# Editing a nanobody against a Micrococcales recombinase

Target, a recombinase sequence from Micrococcales: MKGLTQKAAQGGTTNRAPIGYVNVGVRDERGRENRTVQVDEERAPHITWAFQVYASGRWTLSQIHRELIARGLTTLPTPKRPSKPIAISTLHRLLSNPYYKGDVRFKGATYKGSHEAIVPKEVWYKVQQCSTHTSPRLMRPKCMTTT

Starting nanobody: QVQLVESGGGSVQAGGSLRLSCAASGNLDDIYAMGWFRQAPGKEREGVAALLTLTGRTYYADSVKGRFTVSLDNAKNTVYLQMNSLKPEDTALYYCAAGFRVPRRGILGPDEYDYWGQGTQVTVSA

Co-folded model of the target and the binder:
Amino acid sequence: MKGLTQKAAQGGTTNRAPIGYVNVGVRDERGRENRTVQVDEERAPHITWAFQVYASGRWTLSQIHRELIARGLTTLPTPKRPSKPIAISTLHRLLSNPYYKGDVRFKGATYKGSHEAIVPKEVWYKVQQCSTHTSPRLMRPKCMTTT
Amino acid sequence: QVQLVESGGGSVQAGGSLRLSCAASGNLDDIYAMGWFRQAPGKEREGVAALLTLTGRTYYADSVKGRFTVSLDNAKNTVYLQMNSLKPEDTALYYCAAGFRVPRRGILGPDEYDYWGQGTQVTVSA
Repeated sequence: MKGLTQKAAQGGTTNRAPIGYVNVGVRDERGRENRTVQVDEERAPHITWAFQVYASGRWTLSQIHRELIARGLTTLPTPKRPSKPIAISTLHRLLSNPYYKGDVRFKGATYKGSHEAIVPKEVWYKVQQCSTHTSPRLMRPKCMTTT
Repeated sequence: QVQLVESGGGSVQAGGSLRLSCAASGNLDDIYAMGWFRQAPGKEREGVAALLTLTGRTYYADSVKGRFTVSLDNAKNTVYLQMNSLKPEDTALYYCAAGFRVPRRGILGPDEYDYWGQGTQVTVSA
């Protein structure tokens, strides 16, 4: 736990990279493996699109999910699990993940990450205002009055 | 709707440069990507260069990397294609395109784009 807290404070990714990114091992000239995170060019465009259209206030979560499935967004496979179409609950959770604006969240704290953001932070914050998971008070017309 | 008007095409000798412009108008709020495609006689339309409007991230076909640059002027709603070191193989009708659909396999696929200009001819002589 102490090592993961220090890693997060320095902007490192503490867990498996979220969908839209991949963990990569890069060996230096001494043969040591250095772990880093790169953008998944196959999946990241879908994630960027989802944030963009949700921030517009003209797409519901269900509409976004249906389009992502139709366009082939899947989970990353693991040795024990094949790629699967992304679940709507997974889409809901990723829309609140500050990793996409370039931050790392660990044990309730948020740190500036060393990875590339694929969503501008202004868009990320607007998505939080538009979330259908929040109470009706948090879904005020503010999101719906910007076109 | 979205209207796209290309300009800047013409004839040039190999090694020369041209800059294409694509002025966009209409309801641009939902445009996810803008890009340039080309079609030579007897060939399929192919993606040349594109960018994501949200982030400015750019994409290039391997055949044009290092020679072409796509850019967006948000104030003028205009996408440019700077084409340097032109080759006869670059001769084609060049189309500007804009899309609001999520990408399927990549930004340079034409099936990702919903709006198209009429095209501007680029001819590169040996």

The site is largely helical. The target presents Pro45, His46, Thr48 and Trp49 near Gln52, with Ile118 and Pro120 in a loop and the charged residues Glu41, Arg58, Glu67, Arg71 and Glu116 around them. Numbering is sequential along each chain, not by an antibody scheme.

All structures and binding outcomes here are computed, with no experiment behind them. Each mutant is made from the best design so far, called the template, and every edit is to the nanobody.

## Arg101Gly and Pro103Glu

In CDR3, Arg101 forms a salt bridge with target Glu67 but lies near the like charge of target Arg71. Pro103 rests on the target's Pro45 and hydrogen-bonds through its backbone to His46.

The predicted change in binding is a large decrease, and no reliable pose emerges. Adding glycine while removing proline may loosen the loop.

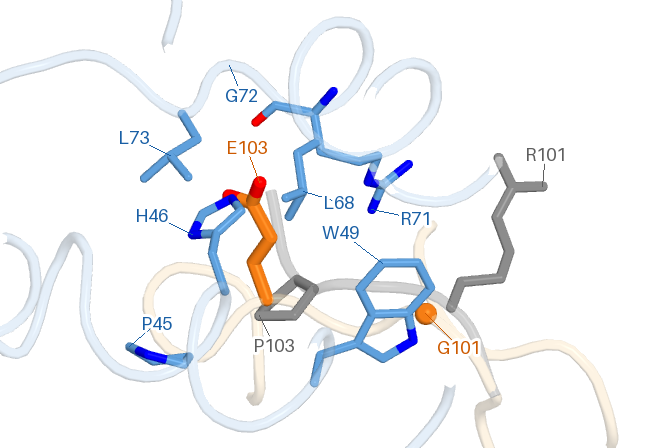
Arg101Gly and Pro103Glu on the template's pose near Pro45, His46 and Arg71, with old side chains gray, new ones orange and target residues blue. Only one of the repeated predictions is pictured each time, with dashes for its possible hydrogen bonds; the text goes by what most predictions agree on, which may be fewer bonds.

## Asp30Gln, Arg57His and Val102Ile

Asp30 in CDR1 pairs with target Arg58, and Arg57 in CDR2 with target Glu41 and Glu116. Val102 in CDR3 lies against the target's His46, Trp49 and Arg71.

With these edits, the nanobody is predicted to bind far less tightly. Its placement is uncertain, but glutamine and a mostly neutral histidine would give up the salt bridges.

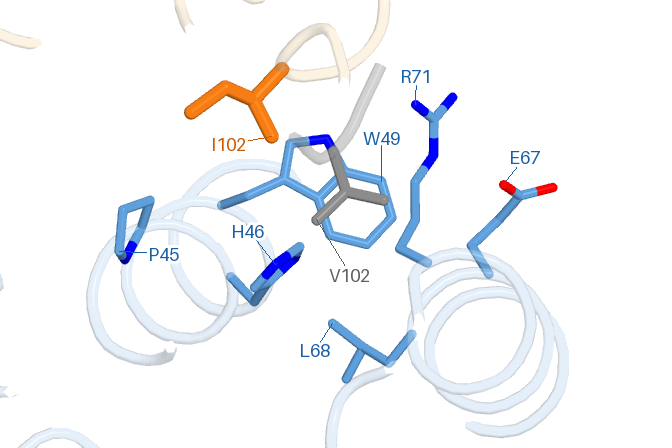
Val102Ile beside target His46, Trp49 and Arg71.

## Pro103Leu and Arg104Gly

Pro103 contacts target Pro45 and His46, while Arg104 leans on target Arg71 despite their shared charge.

Modelled binding strength seems far below the template's, with no dependable pose. Any relief from charge repulsion may be outweighed by a floppier CDR3.

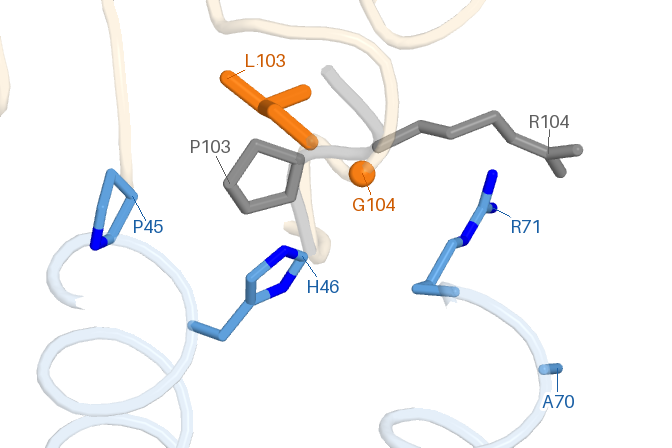
Pro103Leu and Arg104Gly near target Pro45, His46 and Arg71.

## Tyr32Leu, Leu54Trp and Arg101Ser

Tyr32 in CDR1 touches target Trp49 and hydrogen-bonds to the backbone of target Pro45. Leu54 in CDR2 nestles against the target's Gln52, Pro120 and Val123, and Arg101 pairs with its Glu67.

The model suggests much lower affinity and cannot place the mutant. Losing the ring at 32 or crowding position 54 could be responsible.

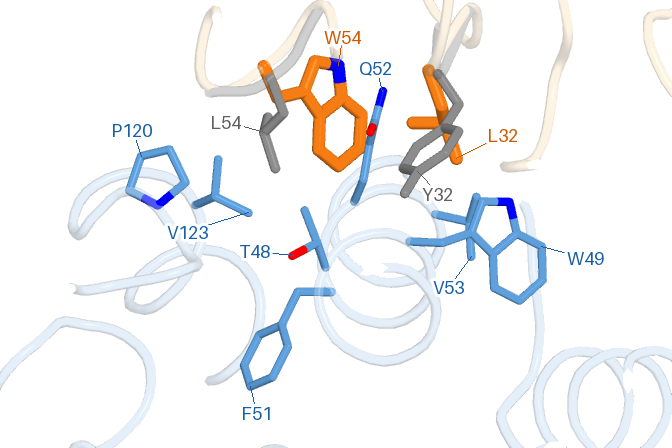
Tyr32Leu and Leu54Trp on the template's pose, near target Trp49, Gln52 and Pro120.

## Tyr32Gln, Arg57Lys and Glu112Trp

Tyr32 meets target Pro45 and Trp49, Arg57 bridges target Glu41 and Glu116, and Glu112 in CDR3 pairs with target Arg71.

If these edits are applied, binding is expected to fall sharply. No convincing pose results. Lysine keeps its predecessor's charge, but the other edits remove an aromatic contact and a salt bridge, plausibly a heavy cost.

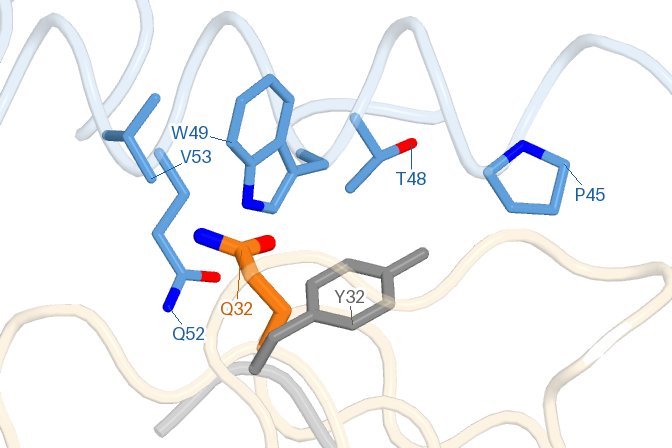
Tyr32Gln beside target Pro45, Thr48 and Trp49.

## Phe100Arg and Arg101Ser

Phe100 in CDR3 hydrogen-bonds to target Trp49 through its backbone. Arg101 is attracted by target Glu67 and repelled by target Arg71.

With both edits in place, the modelled complex is more stable, and this mutant becomes the template. Arg100 keeps the backbone bond, while Ser101 trades the salt bridge for a hydrogen bond and close contact with target Arg71. Elsewhere, Tyr32 gains target Thr48 and Ile107 gains target Pro45, though Arg104 leaves target Arg71.

Easing repulsion at 101 may help, but that did not rescue the earlier glycine and serine mutants, and neither edit can be credited alone.

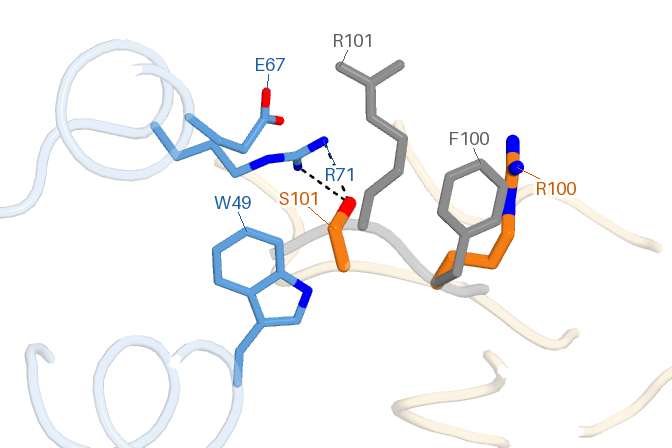
Phe100Arg and Arg101Ser near target Trp49, Glu67 and Arg71.

## Ser101Thr and Arg104Pro

Ser101 hydrogen-bonds to target Arg71, and Arg104 now only grazes target Ala70.

The prediction is a steep drop in binding, without a trustworthy pose. Threonine retains a hydroxyl, so the contacts explain little; proline may distort the loop.

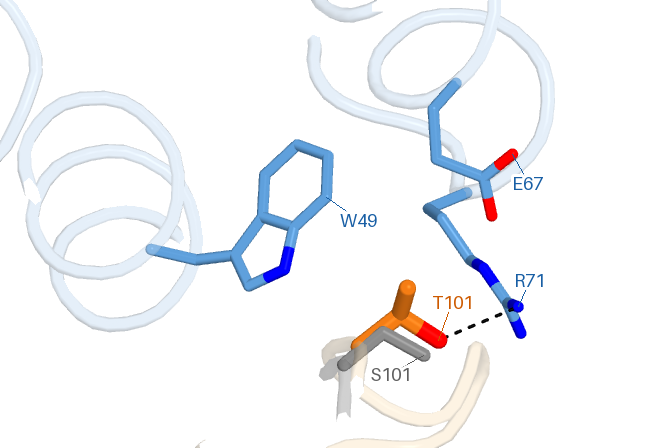
Ser101Thr near target Trp49, Glu67 and Arg71.

## Val102Thr and Arg104Thr

Val102 sits against the target's Pro45, His46 and Trp49, its backbone bonded to Arg71. Arg104 brushes target Ala70.

With these edits, the nanobody appears in the model to bind far more weakly and finds no clear pose. Threonine resembles valine in shape, but its hydroxyl may be costly to bury at 102.

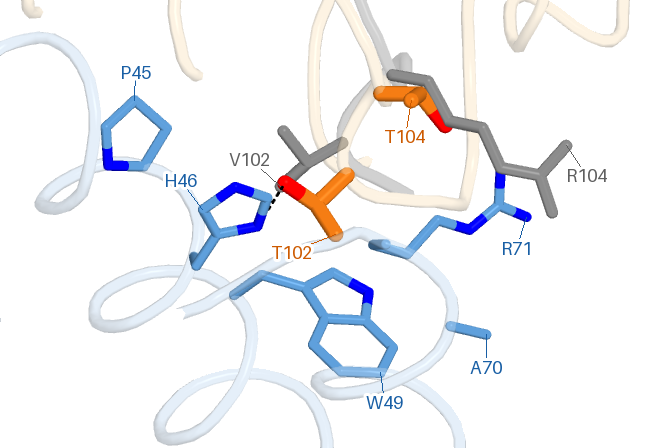
Val102Thr and Arg104Thr near target Pro45, His46, Trp49 and Ala70.

## Tyr32Gln and Ile107Val

Tyr32 covers the target's Pro45, Thr48 and Trp49, and Ile107 in CDR3 also touches that Pro45.

Predicted binding is much weaker than the template's, and the pose is unresolved. Both edits probably withdraw nonpolar surface from around the target's proline.

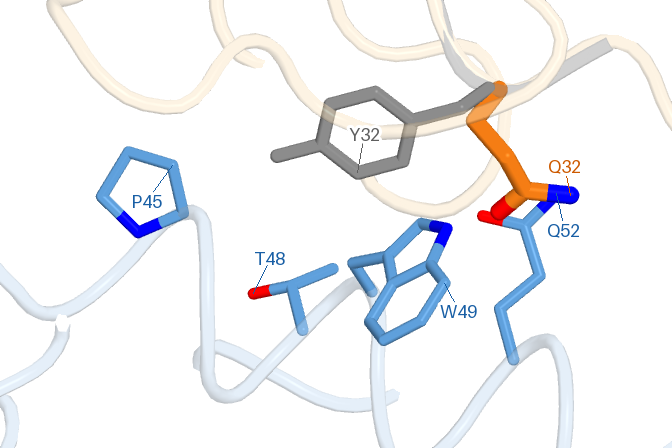
Tyr32Gln on the template's pose, beside target Pro45, Thr48 and Trp49.

## Tyr32Phe and Leu52Tyr

Besides its ring contacts, Tyr32 hydrogen-bonds to the backbone of target Pro45. Leu52 in CDR2 touches target Thr48.

The model puts affinity higher than before, and this mutant becomes the template. Phe32 loses the hydrogen bond but still covers the target's Pro45, Thr48 and Trp49, and Tyr52 settles on that Pro45. Thr55 picks up target Ile118, while Leu54 releases target Gln52 and Ile107 releases target Pro45.

Aromatic rings pack well against proline, which may explain the gain. The hydroxyl at 32 seems dispensable in this combination.

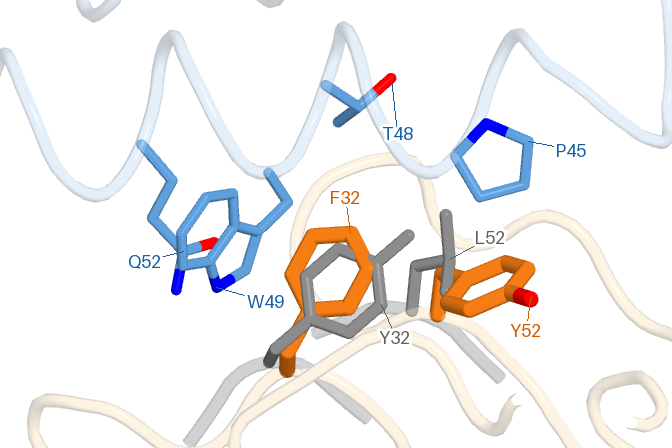
Tyr32Phe and Leu52Tyr around target Pro45, Thr48 and Trp49.

## Phe32Met and Leu54Glu

Phe32 spans the target's Pro45, Thr48 and Trp49, and Leu54 lies against its Thr48, Pro120 and Val123.

If both edits are made, binding is predicted to go far down, leaving no credible pose. Methionine lacks a flat ring, and glutamate would bring charge into a largely nonpolar patch.

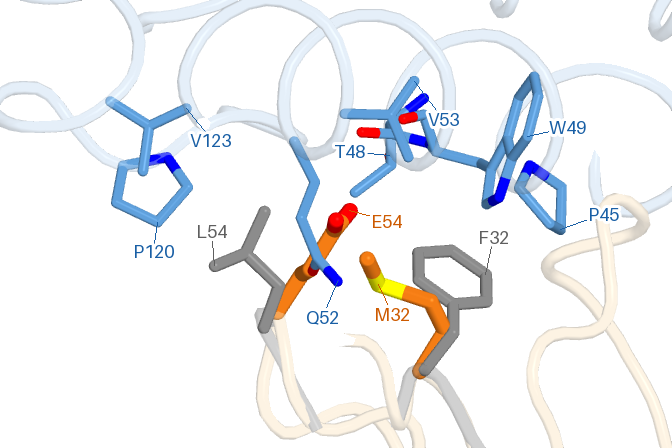
Phe32Met and Leu54Glu on the template's pose, near target Trp49, Pro120 and Val123.

## Tyr59Met and Arg104Lys

Tyr59 in CDR2 touches and hydrogen-bonds to target Glu41. Arg104 lies near target Arg71.

Assuming these edits, the complex is expected to be less stable. Met59 makes no lasting target contact. Lys104 leans on target Arg71 with the repulsion still present, and Leu54 regains target Gln52. Losing tyrosine's hold on the glutamate is a plausible cause.

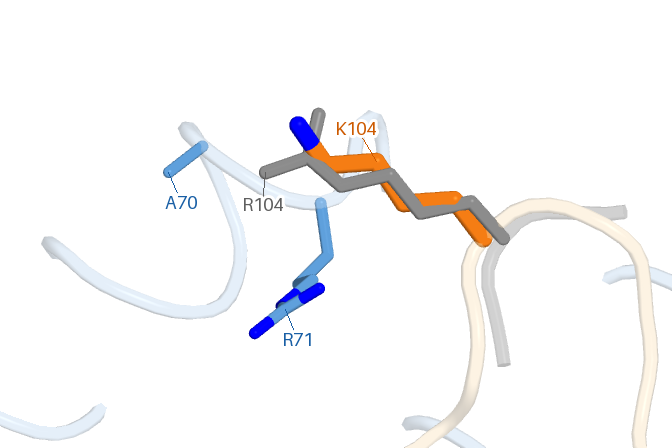
Arg104Lys beside target Ala70 and Arg71.

## Phe32Tyr and Leu54Tyr

Phe32 rests on the target's Pro45, Thr48 and Trp49, and Leu54 on its Thr48, Pro120 and Val123.

The computed change is a large loss of binding, with no settled pose. Earlier templates accommodated Tyr32, so suspicion falls on the bulk of Tyr54, echoing the Trp54 mutant.

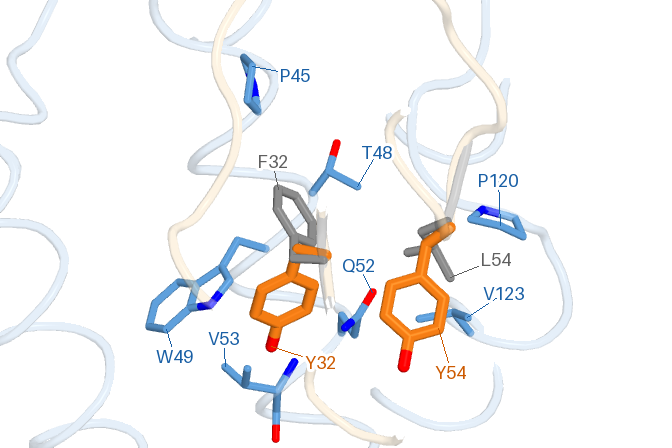
Phe32Tyr and Leu54Tyr on the template's pose, near target Thr48, Trp49 and Pro120.

## Asp29Trp, Phe32Leu and Val102Leu

Asp29 in CDR1 only skims target Gln52 and Arg58. Phe32 and Val102 both touch target Pro45, with Phe32 also reaching target Trp49 and Val102 target His46.

With these edits, the nanobody is predicted to hold the target far less tightly and cannot be reliably placed. The leucines keep the nonpolar character but may fit this surface poorly.

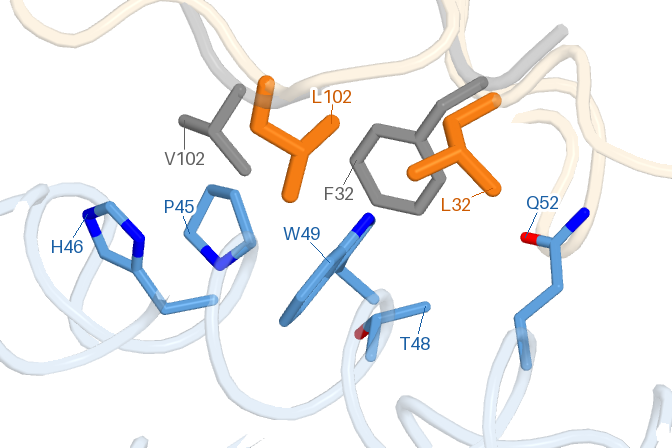
Phe32Leu and Val102Leu near target Pro45, His46 and Trp49.

## Thr55Trp, Val102Tyr and Glu112Trp

Thr55 in CDR2 touches target Ile118, Val102 meets target Pro45 and His46, and Glu112 pairs with target Arg71.

Computed binding strength is lower than the template's. Trp55 reaches the target's Val39, Ala44 and Ile118 and hydrogen-bonds to its Glu116. Tyr102 hydrogen-bonds to the target's His46 and lies against its Trp49 and Arg71. However, Trp112 makes no steady contact, Arg100 loses its bond to target Trp49, and Arg57 leaves target Val39. These losses, including the salt bridge, may outweigh the added packing.

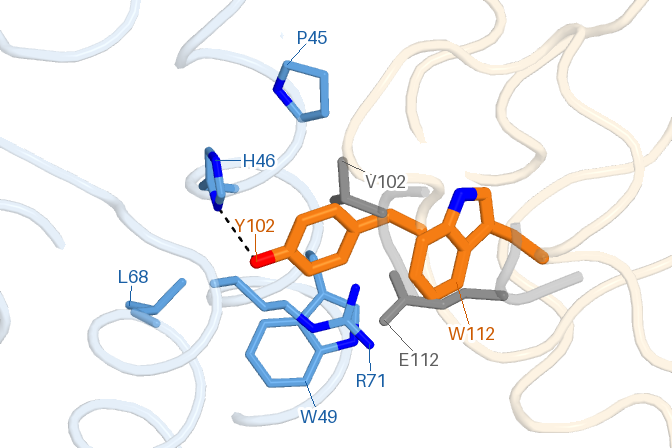
Val102Tyr and Glu112Trp near target His46, Trp49 and Arg71.

## Tyr52Leu and Arg104Leu

Tyr52 rests on target Pro45, and Arg104 sits near the positive charge of target Arg71.

The model indicates much lower affinity and gives no firm pose. Removing the ring at 52 may hurt, although earlier templates had leucine there. Arg104 may also matter in ways its contacts do not show.

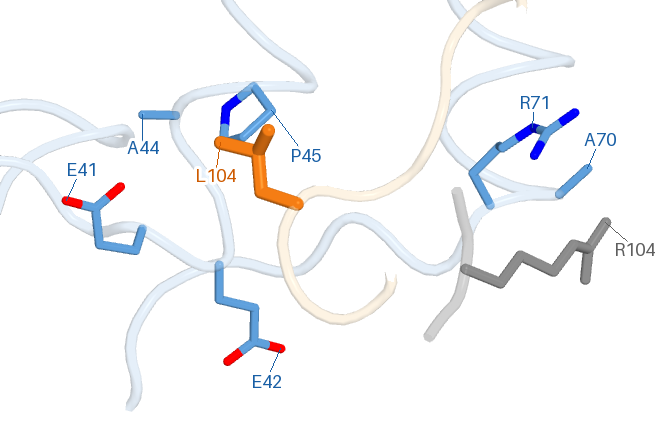
Tyr52Leu and Arg104Leu are the edits, with Arg104Leu shown on the template's pose near target Ala70 and Arg71.

## Ala33Ile, Thr55Leu and Ser101Leu

Ala33 in CDR1 has no persistent target contact. Thr55 touches target Ile118, and Ser101 hydrogen-bonds to target Arg71.

If these edits are applied, binding is predicted to go up, and the mutant becomes the template. Leu55 spans the target's Pro45, Thr48 and Ile118, Leu101 lies against its Trp49 and Arg71, and Ile33 remains out of contact. Asp29 gains a salt bridge to target Arg58 and a backbone bond to target Gln52. Leu54 exchanges target Val123 for Gln52, Arg57 leaves target Val39, and Tyr59 loses its hydrogen bond to target Glu41.

Broader nonpolar packing is a likely reason, though each edit's share is unknown.

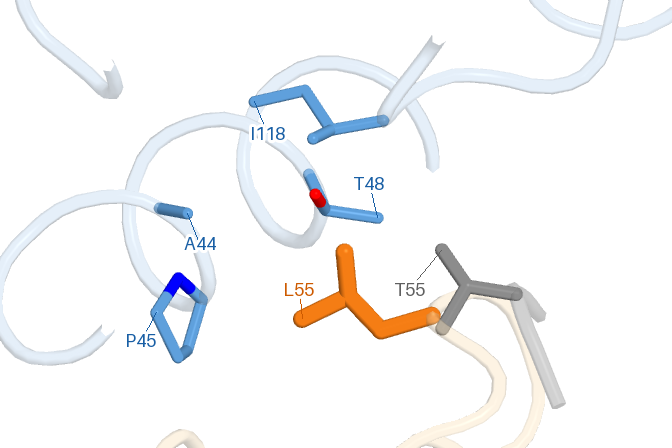
Thr55Leu among target Ala44, Pro45, Thr48 and Ile118.

## Ile31Gln and Arg57Trp

Ile31 in CDR1 bonds through its backbone to target Gln52. Arg57 forms salt bridges with target Glu41 and Glu116.

Assuming both edits, the predicted complex is far less stable. The pose shifts: Trp57 lands on target Lys126, Gln31 has no stable contact, and Asp29 parts from target Arg58. Arg57's charge pairing probably helps anchor the original orientation.

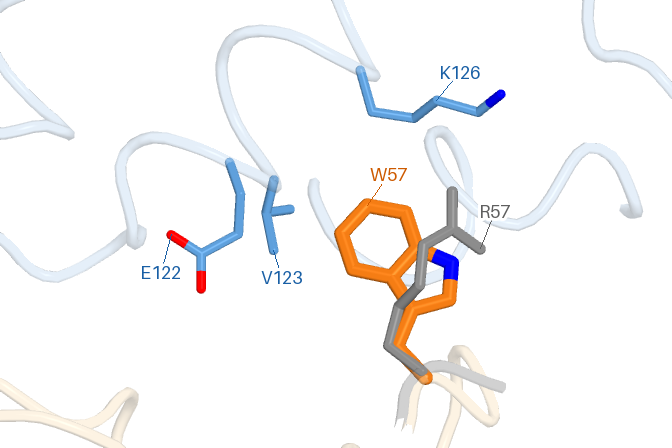
Arg57Trp near target Glu122, Val123 and Lys126, with the template laid onto the new pose.

## The resulting design

The best design carries Tyr32Phe, Ala33Ile, Leu52Tyr, Thr55Leu, Phe100Arg and Arg101Leu. It is predicted to bind far better than the starting nanobody, through a confidently modelled interface.

Its sequence: QVQLVESGGGSVQAGGSLRLSCAASGNLDDIFIMGWFRQAPGKEREGVAALYTLLGRTYYADSVKGRFTVSLDNAKNTVYLQMNSLKPEDTALYYCAAGRLVPRRGILGPDEYDYWGQGTQVTVSA

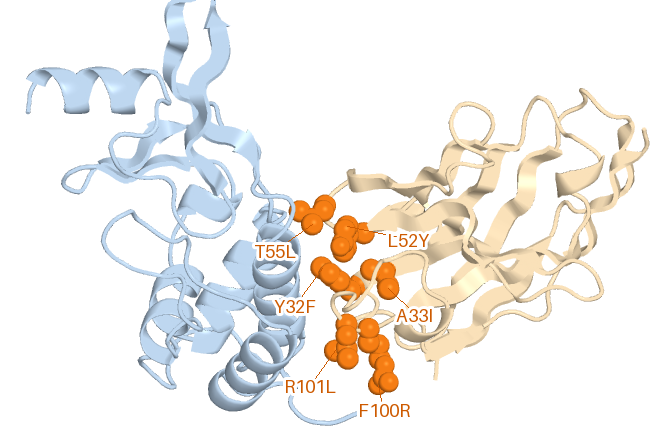
The whole complex, with the target pale blue, the nanobody pale orange and side chains that differ from the start as orange spheres.

## What this target wants

The predictions favor nonpolar coverage of the target's Pro45, Thr48 and Trp49. On the nanobody, that means aromatic rings at 32 and 52, leucines at 54, 55 and 101, and valine at 102. Around this core, they favor complementary charge: Asp29 and Asp30 facing target Arg58, and Arg57 facing target Glu41 and Glu116. Backbone hydrogen bonds from 31, 100 and 102 reach the target's Gln52, Trp49 and Arg71, respectively.

They disfavor nonaromatic residues at 32, bulky or charged ones at 54, and replacing Arg57, Pro103 or Glu112. Arg104 also seems worth keeping despite the nearby like charge, and it hydrogen-bonds to the backbone of target Ala70 in the best design. Because every mutant combines edits, these preferences remain inferences about individual positions.